A binder at this site has to suit mixed chemistry: exposed aromatic and aliphatic side chains that invite nonpolar packing lie among charged and polar groups that need hydrogen-bond partners or water. The target is a probable thymidylate kinase from Archaea, and the binder is a nanobody.

Target: MFIVFEGIDGSGKTTQSGLLAKKLNAFWTCEPSNSSVGKLIREILSGKIKVDDKTLALLFAADRVEHTKLIKEELKRRDVVCDRYLYSSIAYQSIAGVDEDFIKSINRYALKPDVVFLLIVDIETALKRVKTKDIFEKKDFLEKVQNKYLELAEEYNFIVIDTTKKSINEIHKEILEYLKEYNKVYKL

Starting nanobody: QVQLVESGGGSVQAGGSLRLSCAASGNTDLLLYMGWFRQAPGKEREGVAALPYGGTEKYYADSVKGRFTVSLDNAKNTVYLQMNSLKPEDTALYYCAATELAPFEGLLELEKWQYWGQGTQVTVSA

A model of the two together, with the target as the first chain:
Amino acid sequence: MFIVFEGIDGSGKTTQSGLLAKKLNAFWTCEPSNSSVGKLIREILSGKIKVDDKTLALLFAADRVEHTKLIKEELKRRDVVCDRYLYSSIAYQSIAGVDEDFIKSINRYALKPDVVFLLIVDIETALKRVKTKDIFEKKDFLEKVQNKYLELAEEYNFIVIDTTKKSINEIHKEILEYLKEYNKVYKL
Amino acid sequence: QVQLVESGGGSVQAGGSLRLSCAASGNTDLLLYMGWFRQAPGKEREGVAALPYGGTEKYYADSVKGRFTVSLDNAKNTVYLQMNSLKPEDTALYYCAATELAPFEGLLELEKWQYWGQGTQVTVSA
């Protein structure tokens, strides 16, 4: 089973993807991956290297092509839980000004997840978790990104979980309950 | 309330090997990472090695890469440190650590780690 977690930073997606991977004895992975392309992307995101927004979109797509090969191999043996995937590229880069149809086109080789969890959070709560330095600029951008994620949730049928005012354990149990119901409806 | 108990410390000659073990007990369901830190006399505590539950990626300090191997038995909640080609500079009190936090960056930084063992002494003689 290929399970994806999406959300803005501070939503709890990394913690929750790790807990689910541990519970399922699944392969826990993320994007950007640990590849050479993934490392370059992290240098760009940190501000060490500046590139055009379309270049960054292509680099994420390239990293995802190679990462998909690893995901497919692991799926032969166990479930895979991925922290960020295609939908991060659509949400962040379309809000950054890259044409959405371009982003979808360059990612046409992406593996379709079985389940996508979108973790949403109150923006003020997210900002407190991630030590923002430019609150006004980051606040407005994150609001647009999370609204874009909610549009994608309707398009791709994500399971939306509000993490505001919930403990780590409460959210983890809610995720497990959704997977139980998913398996009853879509699997024998 | 997580408790960590280290074992396997001792004295060895340079070039020798030791295997450290650390068992976690208590409320371990939310643990995401386990790892090893060390503190030599008169020095600050430093990260040695760490890994996640369920993942394959292992993290090492540059000073131990190629000589030390970290592993984790999920069923026993036990992290191991296989230390090979030991040097006198590896002499330290070795601490087991665990965390419920998800730090992809700076994993070997002390502030990311919530639970600590009492430590086990490793002494490497010339």

All structures and outcomes here are computed predictions of binding, not measurements. Numbering runs sequentially along each chain rather than by an antibody scheme, and residues are the nanobody's unless marked as the target's. Each candidate is made from the working design, the best so far, and succeeds it only by scoring above it.

## Candidate 1

Problem: What follows from L32F and Y33T in the CDR1 loop, with F104L in CDR3?

Solution: The candidate scores below the starting design and cannot be placed confidently on the target. Leu32 originally packs against target Thr15, Gly18 and Leu19, while Tyr33 and Phe104 both meet target Trp28. Removing those rings together may leave the tryptophan poorly covered.

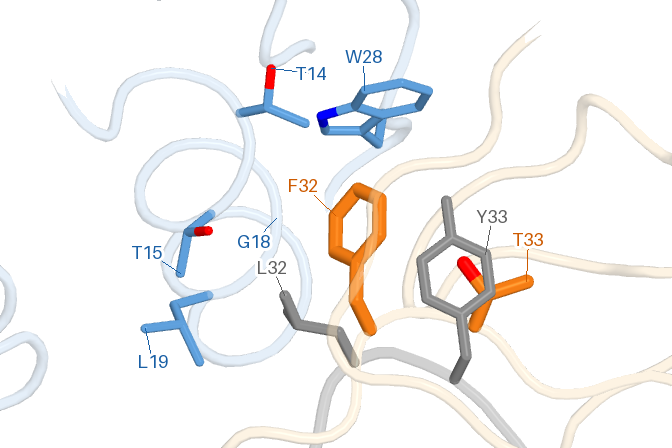
L32F and Y33T near target Thr15, Leu19 and Trp28, with old side chains gray, new ones orange and target residues blue. Each close-up shows one of several predicted models, with close polar atoms joined by dashes; the text follows the consensus of the predictions, so the two can differ.

## Candidate 2

Problem: How do D29E and L30I in CDR1 fare alongside Y53S in CDR2?

Solution: They are computed to be unfavorable, and no reliable pose emerges. In the working design, target Lys22 hydrogen-bonds to the Asp29 backbone and packs against Tyr53, while Leu30 meets target Leu19. Serine is probably too short to cover the lysine's hydrocarbon stem.

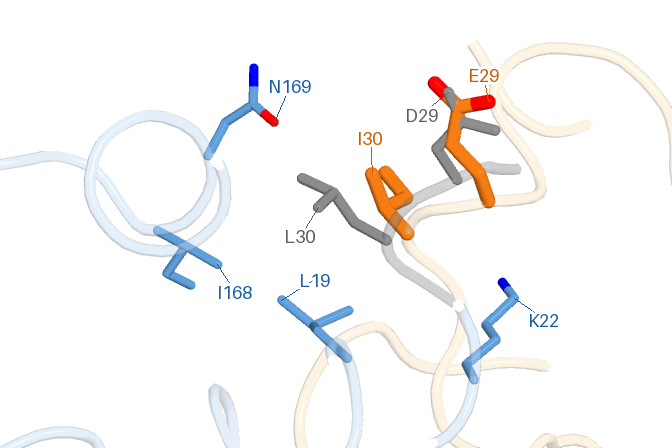
L30I and D29E, laid onto the earlier pose, near target Leu19 and Lys22.

## Candidate 3

Problem: What if Y53S comes with L30E and Y33F in CDR1?

Solution: This also scores below the working design, with its placement uncertain. Glutamate puts a charge where Leu30 has a nonpolar partner, target Leu19, a plausible mismatch. Phenylalanine keeps the ring that meets target Trp28, but Tyr53's packing surface is again removed.

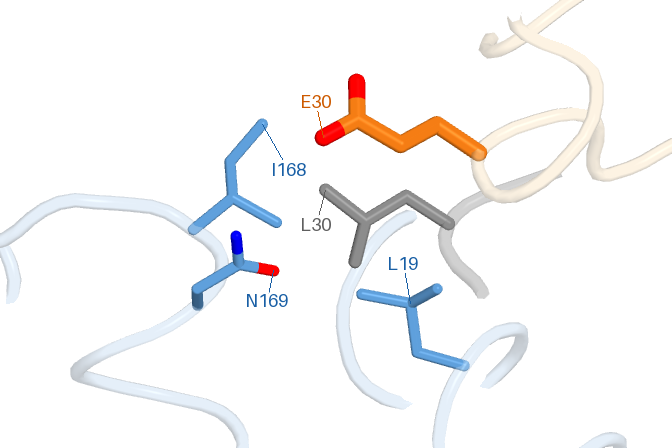
L30E near target Leu19, Ile168 and Asn169.

## Candidate 4

Problem: Does the interface accept P52R and E57Q in CDR2, plus F104Y?

Solution: The set is computed to be unfavorable and yields no dependable pose. Compact Pro52 rests on target Trp28, Glu57 hydrogen-bonds to target Asn34, and Phe104 packs against target Thr14, Trp28 and Cys30. A long, charged arginine may be hard to fit in proline's place.

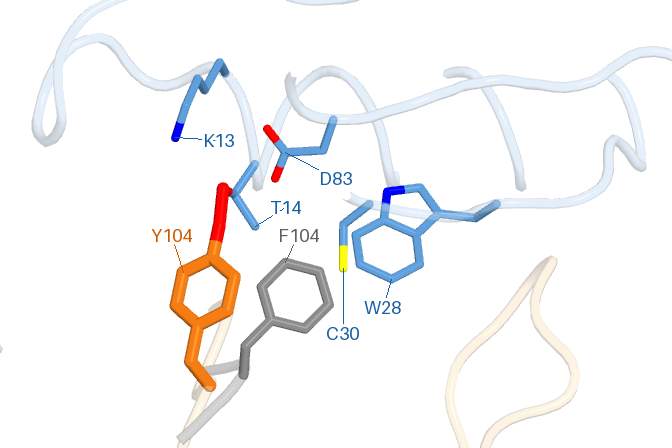
F104Y near target Thr14, Trp28, Cys30 and Asp83.

## Candidate 5

Problem: What comes of removing polar groups through Y53F and, in CDR3, E100L?

Solution: The pair scores below the working design, and its position is unresolved. Phenylalanine retains the ring that lies against target Lys22, and Glu100 only grazes target Thr15, so these contacts do not explain the loss.

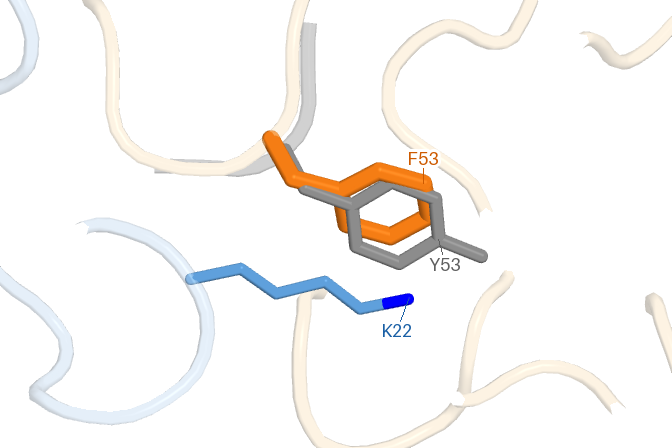
Y53F beside target Lys22.

## Candidate 6

Problem: How does CDR1 take L30K and L31F, together with F104Y?

Solution: The result is computed to be unfavorable, without a trustworthy pose. Leu30 packs on target Leu19, and the Leu31 backbone bonds to target Lys22. A new positive charge could suit neither neighbor, though the added bulk at 31 or 104 may also matter.

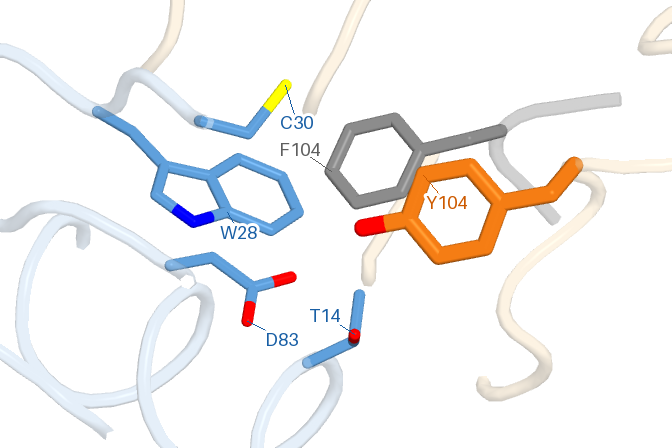
F104Y, laid onto the earlier pose, near target Trp28, Cys30 and Asp83.

## Candidate 7

Problem: What is the effect of two nonpolar replacements, T28I in CDR1 and E100F?

Solution: They score below the working design and leave the docking uncertain. Thr28 binds target Lys22 through its backbone, which isoleucine could also do, and Glu100 hardly reaches target Thr15. The cause is unclear from the contacts.

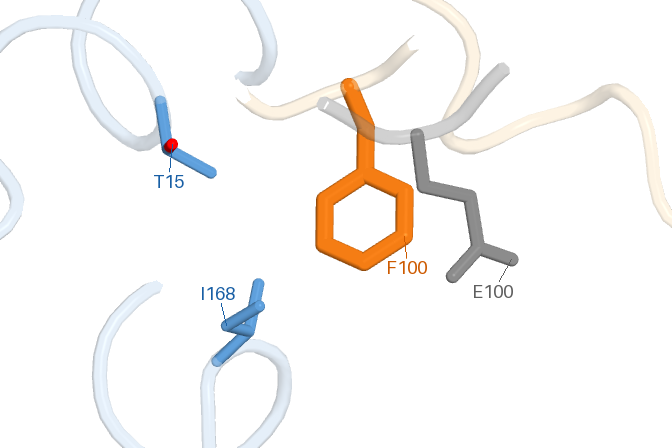
E100F near target Thr15 and Ile168.

## Candidate 8

Problem: What happens with a polar L31Q and an aromatic P52Y?

Solution: The combination is computed to be unfavorable, and no clear pose results. Glutamine retains the backbone through which Leu31 binds target Lys22. Tyrosine might stack on target Trp28, but it gives up the proline that already packs there and may help shape CDR2.

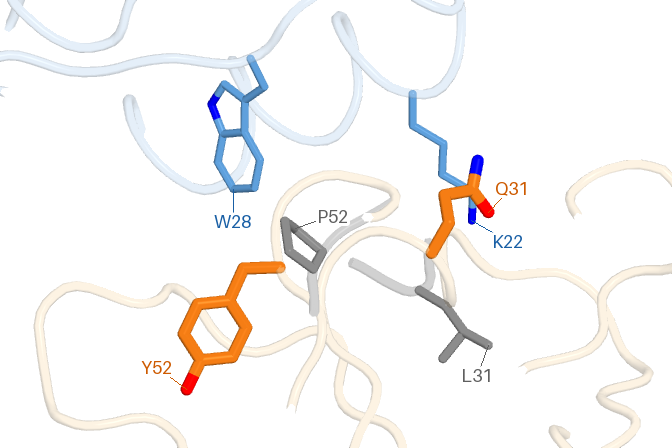
L31Q and P52Y, laid onto the earlier pose, near target Lys22 and Trp28.

## Candidate 9

Problem: How does CDR2 respond to G54L, G55I and T56I?

Solution: The candidate scores below the working design and lacks a convincing placement. Both glycines skim target Trp28, and Thr56 packs on target Phe27. Several large side chains at once may crowd this strand or restrict the loop's turn.

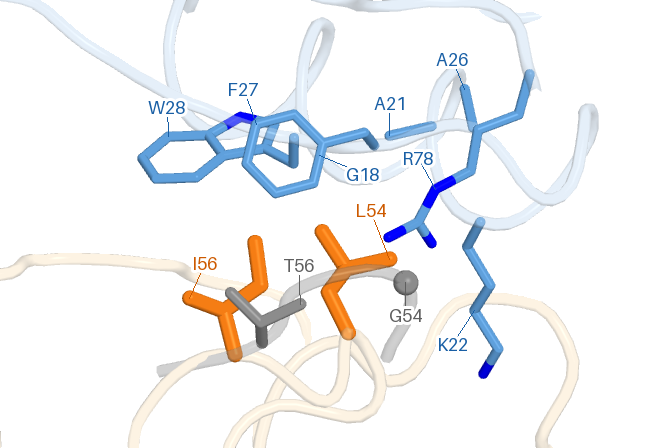
G54L and T56I near target Ala26, Phe27 and Trp28.

## Candidate 10

Problem: What about G54T in CDR2, paired with P103L in CDR3?

Solution: This scores far above the working design and takes its place. Like the glycine, Thr54 brushes target Ala26, Trp28 and Arg78, but it trades target Phe27 for Ala21 and Lys22. Neither residue at 103 makes a lasting contact. Such light touches do not explain the gain; removing proline may let CDR3 settle differently, but neither replacement is tested alone.

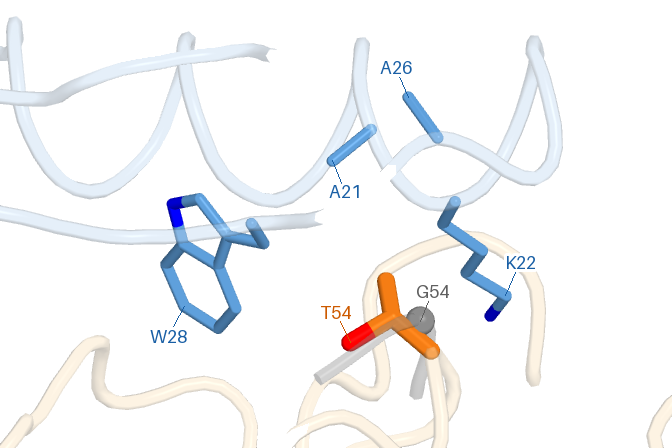
G54T near target Ala21, Lys22, Ala26 and Trp28.

## Candidate 11

Problem: How do L30I and L31T, both branched near the backbone, affect CDR1?

Solution: They are computed to be strongly unfavorable, leaving no reliable pose. Leu30 fits against target Leu19, and the Leu31 backbone engages target Lys22. Isoleucine may pack differently from leucine, while threonine gives up nonpolar bulk.

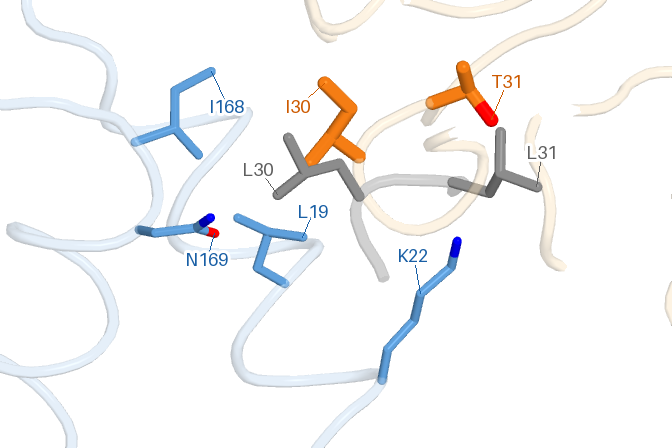
L30I and L31T near target Leu19 and Lys22.

## Candidate 12

Problem: What results from L30F, E57P and F104G, one in each loop?

Solution: The candidate scores far below the working design and cannot be docked with confidence. Proline cannot supply Glu57's bond to target Asn34. Glycine removes the ring that now packs across target Thr14, Trp28, Thr29, Cys30 and Asp83, and the contact with target Leu19 is altered too. Any of these could be costly.

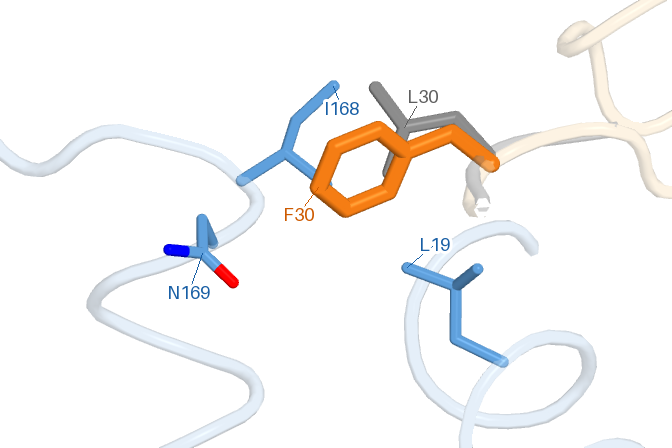
L30F near target Leu19, Ile168 and Asn169.

## Candidate 13

Problem: What do the added rings of L30F, L31Y and E57Y bring?

Solution: Their computed effect is strongly unfavorable, with the pose in doubt. The leucines sit by target Leu19 and Lys22, and Glu57 both packs against and bonds to target Asn34. Larger, stiffer side chains may fail to reproduce those fits.

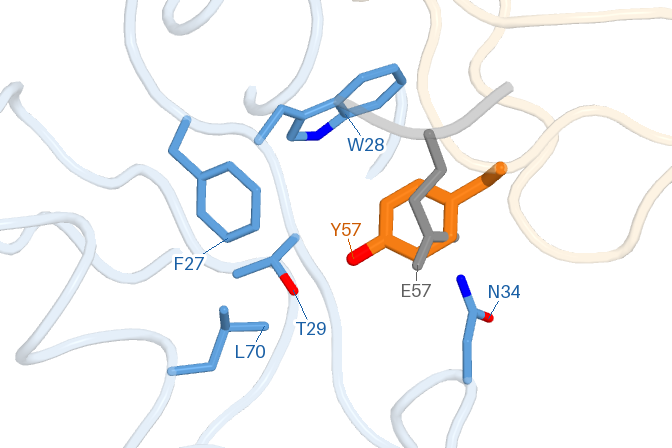
E57Y near target Phe27, Thr29 and Asn34.

## Candidate 14

Problem: How do L31R, Y59Q in CDR2 and F104W work together?

Solution: They score far below the working design and give no secure placement. Arginine could repel target Lys22, which binds the Leu31 backbone, and tryptophan may overfill Phe104's space by target Cys30 and Asp83. Tyr59 has only a faint contact with target Asn34 to lose.

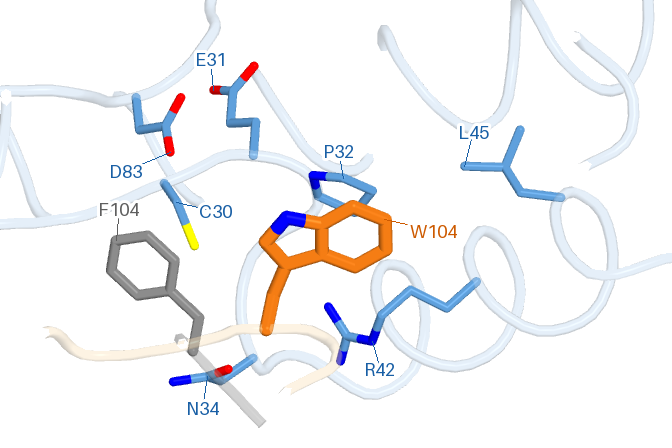
F104W near target Cys30, Arg42 and Asp83.

## Candidate 15

Problem: What if T54G restores the glycine, accompanied by Y59F and F104H?

Solution: The set is computed to be favorable and becomes the working design. His104 keeps Phe104's packing on target Thr14, Trp28, Cys30 and Asp83, loses Thr29, and adds a hydrogen bond to Asp83. A small ring able to donate to a carboxylate plausibly suits this partly polar spot, though its contribution is not isolated.

Gly54 grazes target Ala26 and Phe27, so Thr54 appears dispensable. Phe59 loses the light touch on target Asn34, and Ala102 gains packing on target Thr15 while releasing Trp28.

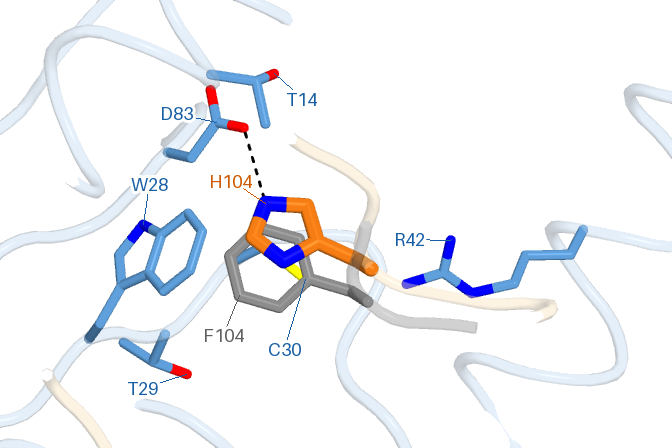
F104H near target Trp28, Cys30 and Asp83.

## Candidate 16

Problem: Where do L31I and Y33A in CDR1 lead, with L101E in CDR3?

Solution: They score above the working design and are carried forward. Ile31 preserves the backbone bond to target Lys22. Ala33 gives up Tyr33's packing on target Trp28, while Ala102 regains contact there. Position 101 has no stable target contact before or after.

Framework Asn74 now bonds to the backbone of target Lys22, while Asp29 loses its bond to that lysine and His104 leaves target Thr14. This suggests a small shift in seating that cannot be assigned to one replacement.

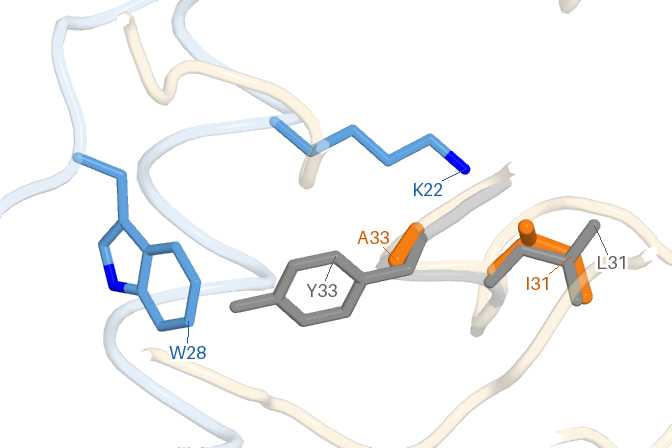
L31I and Y33A near target Lys22 and Trp28.

## Candidate 17

Problem: What is the effect of E57S with the charged CDR3 replacements A102K and L103D?

Solution: It is computed to be strongly unfavorable, and the pose becomes uncertain. Ala102 nestles against target Thr14 and Trp28, and Leu103 brushes that tryptophan, a setting probably ill suited to charges. Serine may also fall short of Glu57's partner, target Asn34.

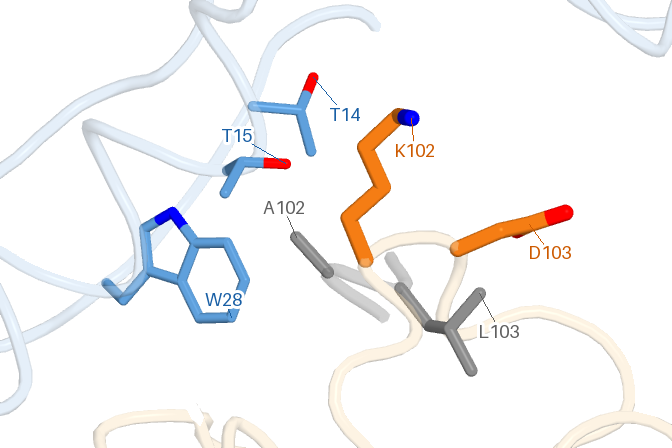
A102K and L103D near target Thr14, Thr15 and Trp28.

## Candidate 18

Problem: How does CDR2 fare with P52I and E57Q?

Solution: The pair scores far below the working design. Ile52 loses proline's packing on target Trp28, and Gln57 keeps the hydrogen bond to target Asn34 but no longer packs against it. Preserving a bond may be insufficient when the surrounding fit loosens.

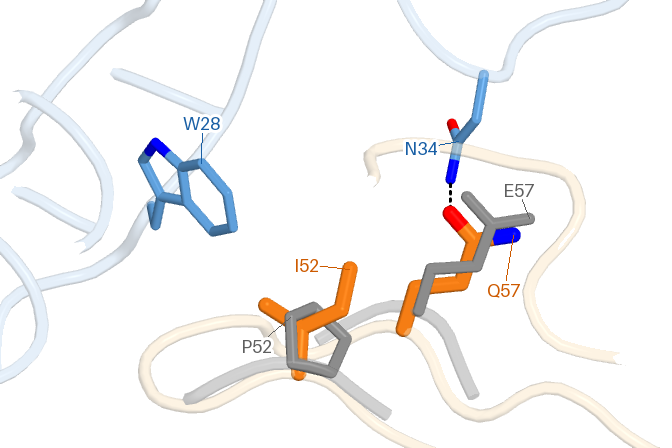
E57Q and P52I near target Trp28 and Asn34.

## What the predictions favor

The best design is candidate 16, which scores far above the start and has a confidently predicted interface. It carries L31I, Y33A, Y59F, L101E, P103L and F104H.

Final nanobody: QVQLVESGGGSVQAGGSLRLSCAASGNTDLILAMGWFRQAPGKEREGVAALPYGGTEKFYADSVKGRFTVSLDNAKNTVYLQMNSLKPEDTALYYCAATEEALHEGLLELEKWQYWGQGTQVTVSA

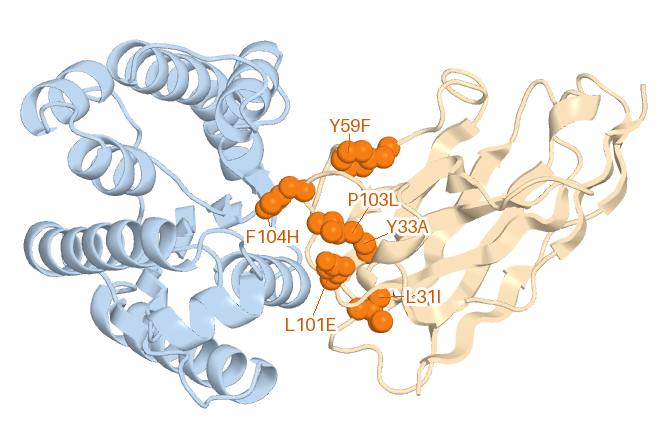
The final complex, with the target pale blue, the nanobody pale orange and side chains that differ from the start as orange spheres.

The predictions favor compact groups around target Trp28: Pro52 and Ala102 for packing, and Gly54 for a backbone-to-backbone hydrogen bond. At 104 they favor a modest ring with a donor, histidine, which packs on target Trp28 and Cys30 and bonds to Asp83.

Along the target helix, aliphatic Leu30 and Leu32 cover Leu19. Target Lys22 is held by the backbones of Thr28 and Ile31, the ring of Tyr53 and the amide of Asn74, which also bonds to target Asn25. Thr56 packs on target Phe27, and Glu57 supplies the reach and polarity for target Asn34.

The models argue against charges at 30, 102 and 103, large rings at 30 and 31, bulk throughout 54 to 56, and losing Pro52 or Glu57. Because every candidate combines replacements, these preferences remain inferences about individual positions.